# An Antibody Fv Against an Archaeal Transcriptional Regulator

One tyrosine on a helix gives this site much of its character: it offers an aromatic surface, with an isoleucine just before it in the chain and charged lysines and glutamates nearby. It belongs to the transcriptional regulator from a Desulfurococcaceae archaeon, and the binder is an antibody Fv with a heavy and a light chain. Nothing here has been measured: structures and outcomes alike are computed.

Target: MSSLSPLQCEKFTRELMPALRAALAITMVREYGLSVYRTAKLLDIAPAAVSNYLAERRSNKKLVRKLLEDKKYAIYVKEYSMKIIRNEIRVDEVMCFFCKLFYE

Starting design: VH: QVQLQQSGPELVKPGASVKMSCKASGYTFTDYSIGWVKQRTGQGLEWIGEIGILLDVTYYNEKFKDKATLTADKSSNTAYMQLSSLTSEDSAVYFCARGDRFYTEYLDYWGQGTTVTVSS VL: DIELTQSPASLSASVGETVTITCRASGNIDDRLAWYQQKQGKSPQLLVYKASSLADGVPSRFSGSGSGTQYSLKINSLQPEDFGSYYCQHRYGLSPATFGGGTKLEIK

A model of the two together, with the target as the first chain:
């Protein structure tokens, strides 16, 4: 696996990871009908963070929409959300997959 | 020209298993899911389950969780359903159908059905 | 789990009439409802998705409506080819997909 450049690492941490958490949270609540509380536990974040994502606050709205609406990314978000719900994959493994998909 | 071509009719004995196929063409197989629906003669439609092709995520109706097994082969664009421990209640037509690629709410293209007859 | 109650179970009507079939959900399904037509001996075909959107190739005499827990399929100016069975369906959240019990439409 090729390593990220310093700039790509900063973009991954600052922009992609929060946007992916938002996309996963929105999918779990709006599409799978989970509570804010259960979603927060699954993603290991505060319930307030989930609420902010649902209200489209404190997130990169353009990147979140891309993750939810671009067919290639949206399918992965949907299916990985279910795998997380079922404890078949950890959130950090999903983050690593998307890092590779975006930057490689 | 989306097509779902299902395997032919099956005549089987009680207690046996059967595996039927659903071959997709005319679209990108991994962009969608395949759902499976049961219909007994003169009866309504019953949802069995669904498989998301990209990551093999399966969804089952609890009634069929121990009866049906859904798989897919991306290289041949084919989804499969295996039914185990067959009884006369399993005699039915079984349809495969393509599910919406983002959020499965409906089944837009259907196969022709596979008739399974379980005879004693 | 969400249950769908479809009515009527059967319906007879003449060519040219307008008919309405209803589907009631046991809880809010947020317009995540589809309608299918199945002619005898054939596979089902999608008519309506997202409660009110017509599938490609479906004649404009078909329309879907409703929200929350109550939904309807309306067929204006009924044609001979509209004979068959009609099913509503929903899928939302972690619940399995559910079909209504069906409505058999017979043309007089």
């Amino acid at each position: 696996m090729s390593s990220l450049s310093p700039l790509q690492c900063e973009k991954f941490t600052r922009e992609l990871m929060p946007a992916l958490r938002a996309a996963l949270a929105i999918t779990m609540v709006r599409e799978y009908g989970l509570s804010v509380y259960r979603t927060a536990k699954l993603l290991d974040i505060a319930p307030a963070a989930v609420s902010n994502y649902l209200a489209e606050r404190r997130s990169n709205k353009k990147l979140v929409r891309k993750l939810l609406e671009d067919k290639k990314y949206a399918i992965y978000v949907k299916e990985y959300s279910m795998k997380i719900i079922r404890n078949e994959i950890r959130v950090d493994e999903v983050m690593c997959f998307f890092c590779k998909l975006f930057y490689e | 020209q989306v097509q779902l071509q299902q395997s032919g009719p099956e005549l089987v004995k009680p207690g046996a298993s059967v595996k039927m196929s659903c071959k997709a063409s005319g679209y990108t197989f991994t962009d969608y899911s395949i759902g499976w629906v049961k219909q007994r003669t003169g009866q309504g439609l019953e949802w069995i389950g669904e498989i998301g092709i990209l990551l093999d995520v399966t969804y089952y109706n609890e009634k069929f969780k121990d009866k049906a097994t859904l798989t897919a082969d991306k290289s041949s664009n084919t989804a499969y359903m295996q039914l185990s421990s067959l009884t006369s209640e399993d005699s039915a037509v079984y349809f495969c159908a393509r599910g919406d690629r983002f959020y499965t709410e409906y089944l837009d293209y259907w196969g022709q059905g596979t008739t399974v007859t379980v005879s004693s | 789990d969400i249950e769908l109650t479809q009515s009527p179970a059967s319906l007879s009507a003449s060519v040219g009439e307008t008919v309405t079939i209803t589907c009631r959900a046991s809880g809010n399904i947020d317009d995540r409802l589809a309608w299918y037509q199945q002619k005898q001996g054939k596979s089902p075909q999608l008519l309506v998705y997202k409660a009110s959107s017509l599938a490609d190739g479906v004649p404009s005499r078909f329309s879907g409506s409703g929200s929350g827990t109550q939904y309807s399929l309306k067929i204006n100016s009924l044609q001979p080819e509209d004979f068959g069975s009609y099913y509503c369906q929903h899928r939302y959240g972690l619940s399995p997909a559910t079909f209504g019990g069906g409505t058999k439409l017979e043309i007089k």

Residues are numbered sequentially along each chain. The tyrosine is target Y76, and its neighbor is I75. In the starting design, heavy L54 and L55 pack against Y76. Heavy D31 pairs with target K71, light R32 pairs with target E31, and light L94 sits among target Y32, L34 and M82.

## Heavy G to Y at position 52, heavy Y to F at position 59, light Y to S at position 92

Predicted binding after these three mutations is far weaker. Heavy G52 only grazes target E79, heavy Y59 hydrogen-bonds to Y32 and packs against M82, and the light Y92 side chain hydrogen-bonds to the backbone of R30. The variant has no reliable modelled placement, so its new contacts can't be read. Losing the Y59 hydroxyl may contribute, but the three effects are not separated. The starting design stays the best design so far.

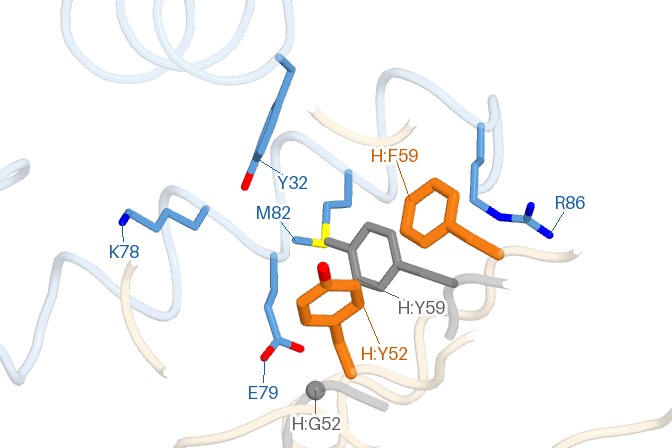
Close-up of heavy Y59F and G52Y near target Y32, E79 and M82, with the old side chains gray, the new ones orange and the target's residues blue. Only one of the repeated predictions is pictured each time, with dashes for its possible hydrogen bonds; the description keeps to bonds found in a majority of the models.

## Heavy G to H at position 52, heavy L to F at position 54, light L to W at position 94

In this variant, the bond with the target is predicted to be far weaker than in the best design so far. Heavy L54 packs on target I75 and Y76, and light L94 on Y32, L34 and M82. With the mutations in place, the model finds no dependable arrangement. Three larger side chains arriving together may be too much bulk, though no single one can be blamed. The starting design is kept.

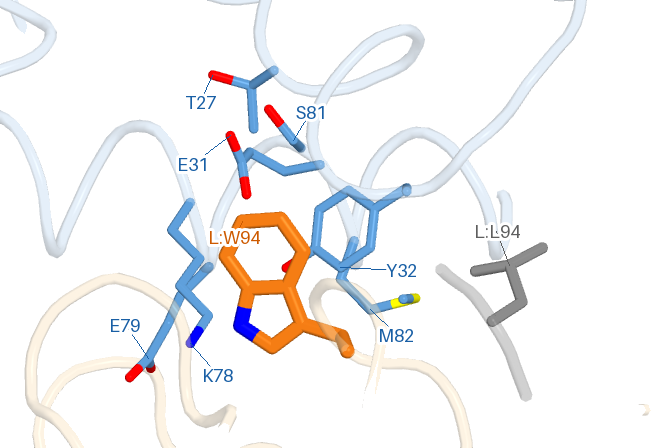
Close-up of light L94W near target Y32, K78 and M82, with the variant laid onto the earlier design's pose.

## Heavy G to M at position 52, heavy L to Y at position 54, light G to L at position 93

Placed in the best design so far, this trio is predicted to shift binding to the target very unfavorably. Light G93 shares a backbone-to-backbone hydrogen bond with target E31, while heavy L54 lies on I75 and Y76. The variant's pose is too uncertain to show what replaces them. Added bulk is again a plausible cause, shared among the three positions. The starting design remains the reference.

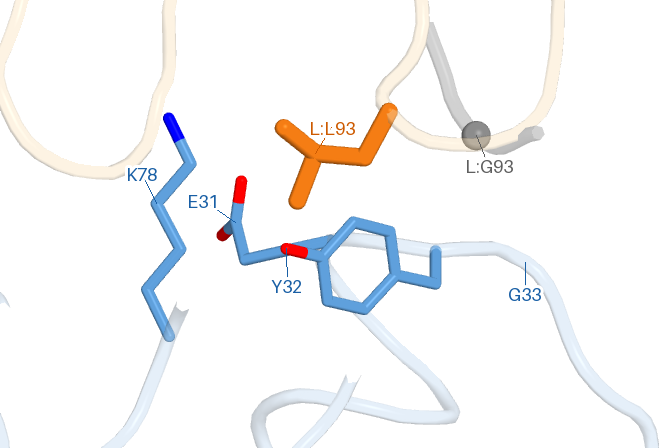
Close-up of light G93L near target E31, Y32 and G33, with the variant laid onto the earlier design's pose.

## Heavy G to L at position 52

Flagging G to L at position 52: probably much looser than the best design so far. This is the only change, so the predicted loss belongs to it. G52 makes just a slight contact with target E79, yet with L52 no trustworthy pose remains. The likely reason is size: glycine has no side chain, and leucine may not fit in its place. The starting design carries on.

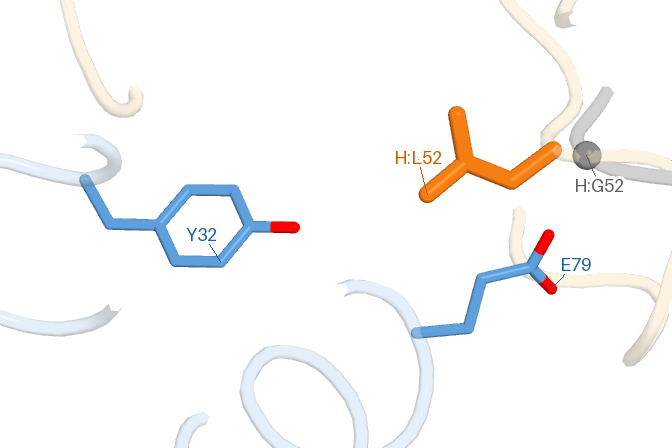
Close-up of heavy G52L near target Y32 and E79.

## Heavy L to F at position 54

Carrying F at position 54, the binder forms an interaction with the target that is predicted to be weaker than that of the best design so far. L54 packs on target I75 and Y76; F54 keeps Y76, gives up I75 and reaches F97. Heavy R101 also gains a backbone hydrogen bond to K78, which evidently doesn't compensate. The larger, flat ring probably suits this spot less well. L54 stays.

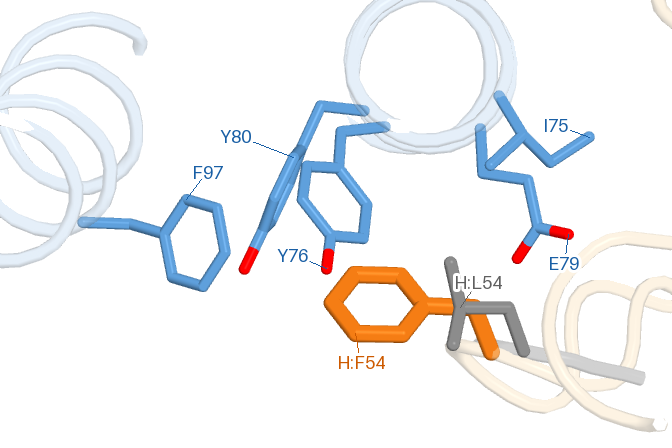
Close-up of heavy L54F near target I75, Y76 and F97.

## Heavy G to T at position 52, heavy T to S at position 104, light L to Y at position 94

Predicted binding after this trio is far weaker. Heavy T104 hydrogen-bonds to target K78, and light L94 packs on Y32, L34 and M82. The variant yields no settled pose, so the fate of these contacts is unknown. Threonine at position 52 is bulkier than glycine, a possible cause, but the other two mutations are not cleared. The starting design still leads.

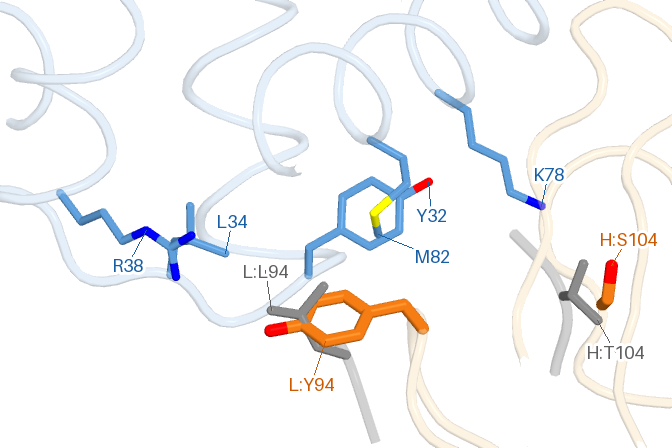
Close-up of light L94Y and heavy T104S near target Y32, L34, K78 and M82.

## Heavy T to K at position 58, heavy R to F at position 101, light G to Y at position 93

In this variant, the bond with the target is predicted to be far weaker than in the best design so far. Heavy T58 gives a backbone hydrogen bond to target R86, heavy R101 packs on K71 and I75, and light G93 bonds to E31 through its backbone. No credible placement survives. Large aromatic side chains at positions 101 and 93 may crowd the interface, but the trio can't be untangled. The starting design is retained.

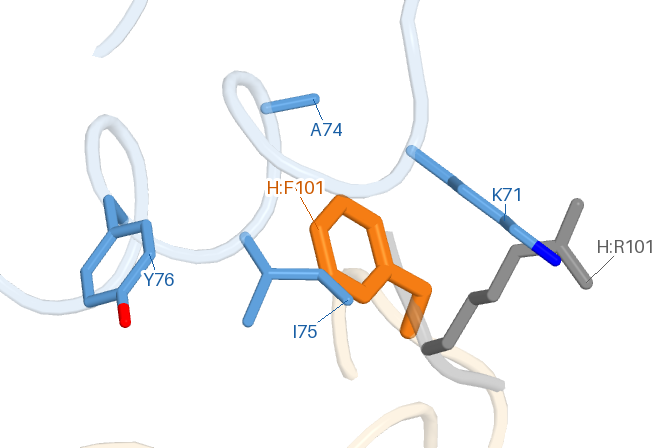
Close-up of heavy R101F near target K71, A74 and I75, with the variant laid onto the earlier design's pose.

## Heavy L to V at position 54

L to V at position 54, placed in the best design so far, is predicted to shift binding to the target favorably. L54 packs on target I75 and Y76; V54 keeps both and adds E79. The shorter, branched side chain probably fits more closely while staying greasy. This variant becomes the best design so far, and V54 is carried forward.

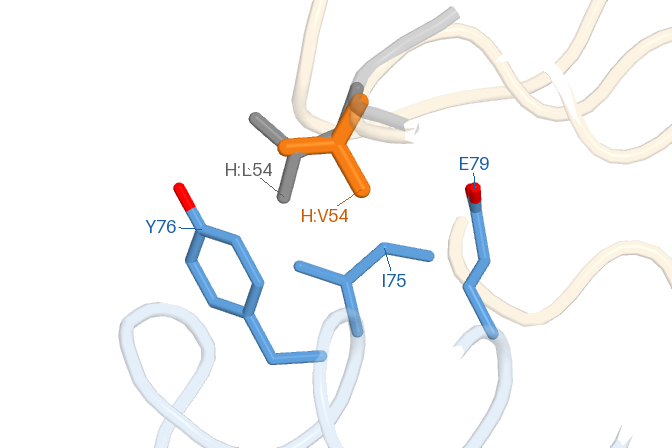
Close-up of heavy L54V near target I75, Y76 and E79.

## Light D to N at position 30

Flagging D to N at position 30: probably indistinguishable from the best design so far. Neither side chain has a steady contact with the target. The mutation removes a negative charge, which likely matters little at this distance from the interface. The design with V54 and the original light D30 is kept.

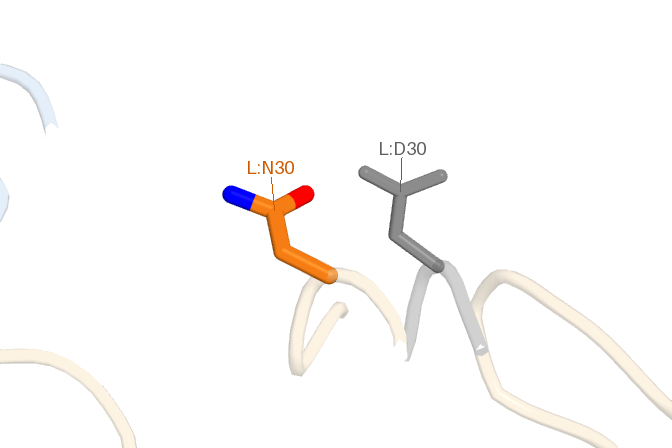
Close-up of light D30N, with no target residue close enough to be drawn.

## Heavy T to E at position 104

Carrying E at position 104, the binder forms an interaction with the target that is predicted to be weaker than that of the best design so far. In the V54 design, T104 has no steady contact, and E104 has none either. Neighboring heavy E105 gains a salt bridge with target K78, so the contacts alone don't explain the loss. A second acid beside E105, which lies near target E31 in the starting design, may add unwelcome negative charge. T104 stays.

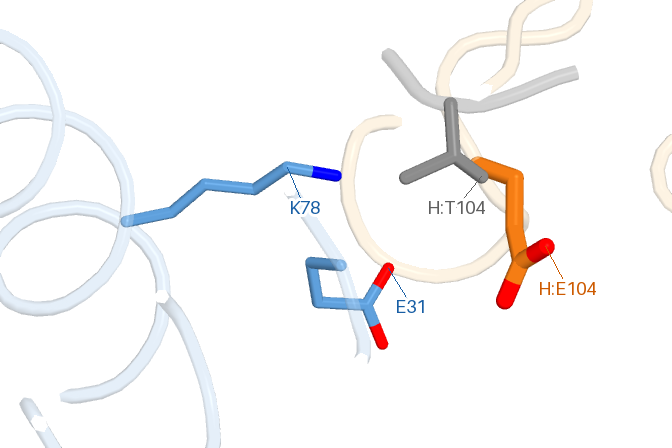
Close-up of heavy T104E near target E31 and K78.

## Heavy G to N at position 52, heavy V to L at position 54, heavy R to W at position 101

Predicted binding after these three mutations is far weaker. Heavy V54 packs on target I75, Y76 and E79, while R101 has no steady contact in this design. The variant leaves no pose firm enough to interpret. Returning to L54 should cost something by itself, given the earlier comparison; the bulk of W101 may add to it, but the shares are unknown. The V54 design holds.

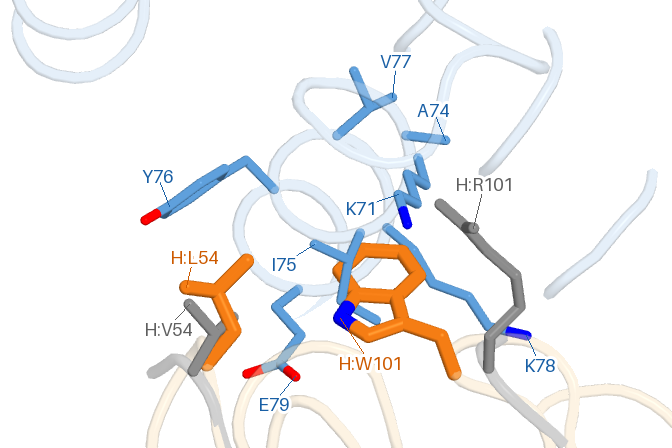
Close-up of heavy R101W and V54L near target K71, I75, Y76 and E79, with the variant laid onto the earlier design's pose.

## Heavy V to N at position 54

In the V to N variant at position 54, the bond with the target is predicted to be far weaker than in the best design so far. V54 touches I75, Y76 and E79; with N54 the modelled pose is no longer dependable. Asparagine is polar, and probably a poor partner for the greasy surface of I75 and Y76. V54 is kept.

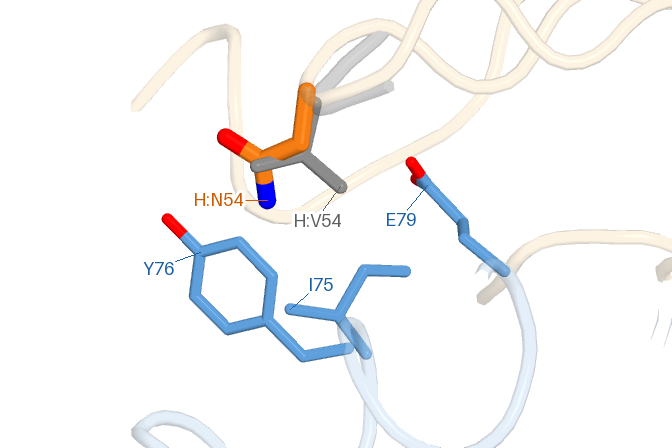
Close-up of heavy V54N near target I75, Y76 and E79.

## Heavy D to Y at position 56, heavy V to Y at position 57, light Y to F at position 92

This trio, placed in the best design so far, is predicted to shift binding to the target very unfavorably. Position 56 merely grazes E79 before and after. Heavy Y57 keeps E79 and M82 but loses K83. Light F92 packs on R30, E31 and G33 but, lacking a hydroxyl, can't keep the side-chain hydrogen bond to the R30 backbone. Heavy Y59 also loses its contacts with Y32 and M82. The mutations share the blame, and the V54 design stays.

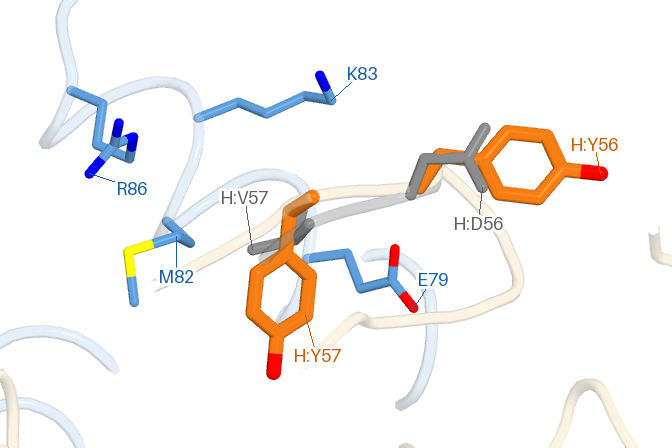
Close-up of heavy V57Y and D56Y near target E79, M82 and K83.

## Light L to Y at position 94

Flagging L to Y at position 94: probably looser than the best design so far. L94 packs on target Y32, L34 and M82; Y94 keeps Y32, gains K78 and loses the other two. Heavy R101 picks up I75 and E79 without rescuing the prediction. Tyrosine is larger and more polar, which likely suits this greasy patch less. L94 stays.

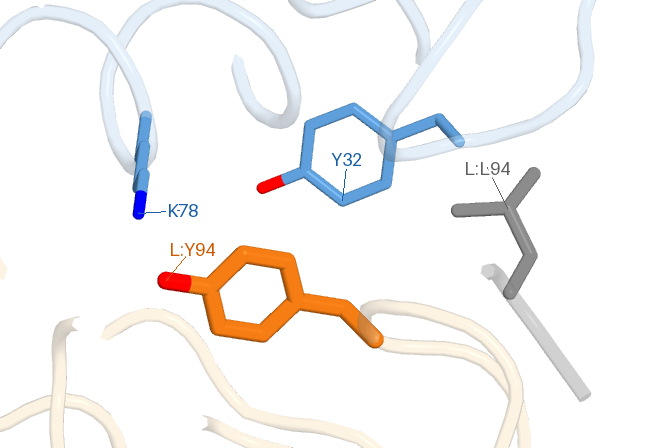
Close-up of light L94Y near target Y32 and K78, with the old binder laid onto the new pose.

## Heavy V to P at position 54

Carrying P at position 54, the binder forms an interaction with the target that is predicted to be weaker than that of the best design so far. Both residues pack on I75, Y76 and E79, so the listed contacts don't explain the difference. Proline's rigid ring may strain the loop. V54 remains.

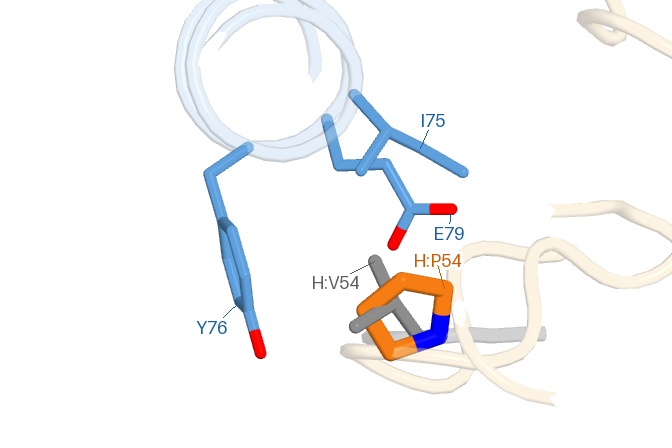
Close-up of heavy V54P near target I75, Y76 and E79.

## Heavy T to K at position 58, heavy R to G at position 101, heavy T to S at position 104

Predicted binding after this trio is stronger. K58 keeps the backbone hydrogen bond to target R86, G101 lightly touches K71, I75 and K78, and S104, like T104, has no steady contact. Elsewhere, heavy Y32 gains K71, F102 gains M82 and Y103 gains Y32, while Y59 loses Y32 and M82. Removing a bulky positive charge near two lysines may help, but the credit belongs to the trio. All three mutations are carried forward.

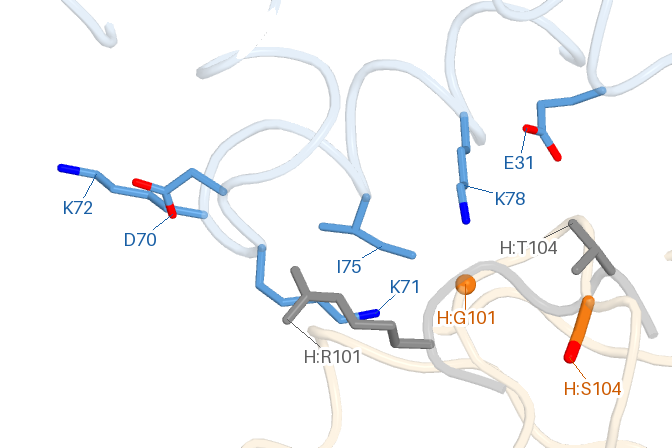
Close-up of heavy R101G and T104S near target K71, I75 and K78.

## Heavy Y to I at position 103

In the Y to I variant at position 103, the bond with the target is predicted to be stronger than in the best design so far. Y103 packs on target E31 and Y32; I103 keeps Y32 and trades E31 for M82. Light Y92 gains a side-chain hydrogen bond to the R30 backbone, while light R32 loses its own. Greasy isoleucine is probably a better match for M82. This variant becomes the best design so far.

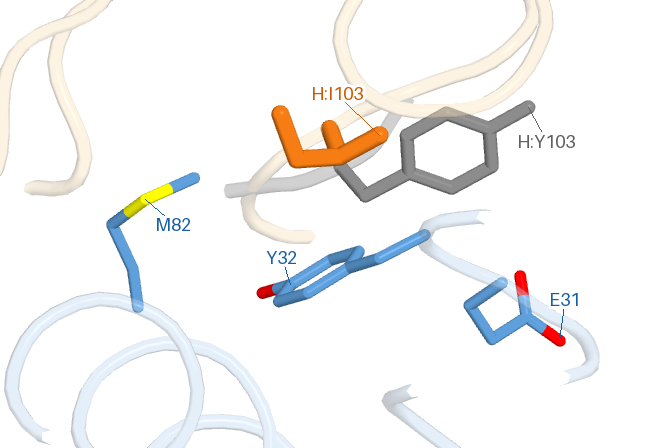
Close-up of heavy Y103I near target E31, Y32 and M82.

## Heavy L to F at position 55

L to F at position 55, placed in the best design so far, is predicted to shift binding to the target unfavorably. Both residues pack on Y76, E79 and Y80 and keep the backbone hydrogen bond to E79, but F55 swaps K83 for F97. The larger ring probably fits less well here. L55 is kept.

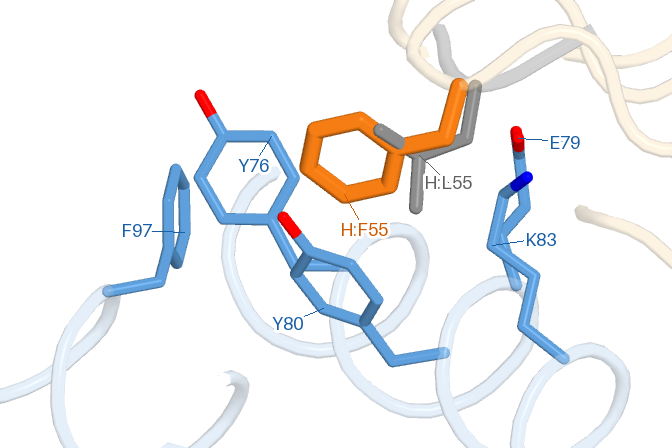
Close-up of heavy L55F near target Y76, E79, K83 and F97.

## The overall best design

The I103 variant is the overall best, and its predicted binding is far stronger than the starting design's. It differs from the start by heavy V54, K58, G101, S104 and I103.

Final design: VH: QVQLQQSGPELVKPGASVKMSCKASGYTFTDYSIGWVKQRTGQGLEWIGEIGIVLDVKYYNEKFKDKATLTADKSSNTAYMQLSSLTSEDSAVYFCARGDGFISEYLDYWGQGTTVTVSS VL: DIELTQSPASLSASVGETVTITCRASGNIDDRLAWYQQKQGKSPQLLVYKASSLADGVPSRFSGSGSGTQYSLKINSLQPEDFGSYYCQHRYGLSPATFGGGTKLEIK

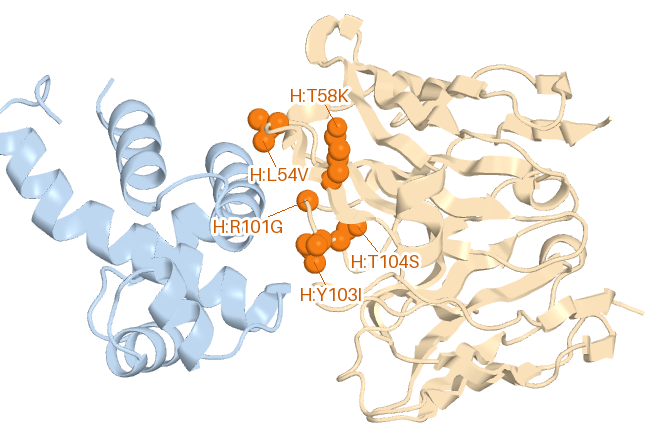
The whole final complex, with the target pale blue, the binder pale orange and the side chains that differ from the start shown as orange spheres.

## What this target wants from a binder

The predictions favor a compact, greasy heavy-chain loop against target I75, Y76 and E79. Position 54 does best with valine: leucine, phenylalanine and proline are each predicted weaker, and polar asparagine much weaker. Position 55 favors leucine over phenylalanine. Position 52 is best left as glycine; leucine alone is predicted to be very costly, and the other replacements fail only in company.

Around target Y32 and M82, the predictions favor isoleucine over tyrosine at heavy 103, and leucine over tyrosine at light 94. Light Y92 and G93 supply hydrogen bonds to the R30 and E31 region and look worth keeping, though their replacements were tried only in groups. The same doubt covers heavy V57, which packs on E79, M82 and K83.

Charge needs care. In the final model, heavy D100 forms a salt bridge with target K71, a sensible pairing of opposites. An extra acid at heavy 104 is predicted to hurt. Lysine at 58, glycine at 101 and serine at 104 are favored as a set, with their separate worth unknown. Overall, the predictions advise against added bulk in the tight spots and polar groups against the greasy ones.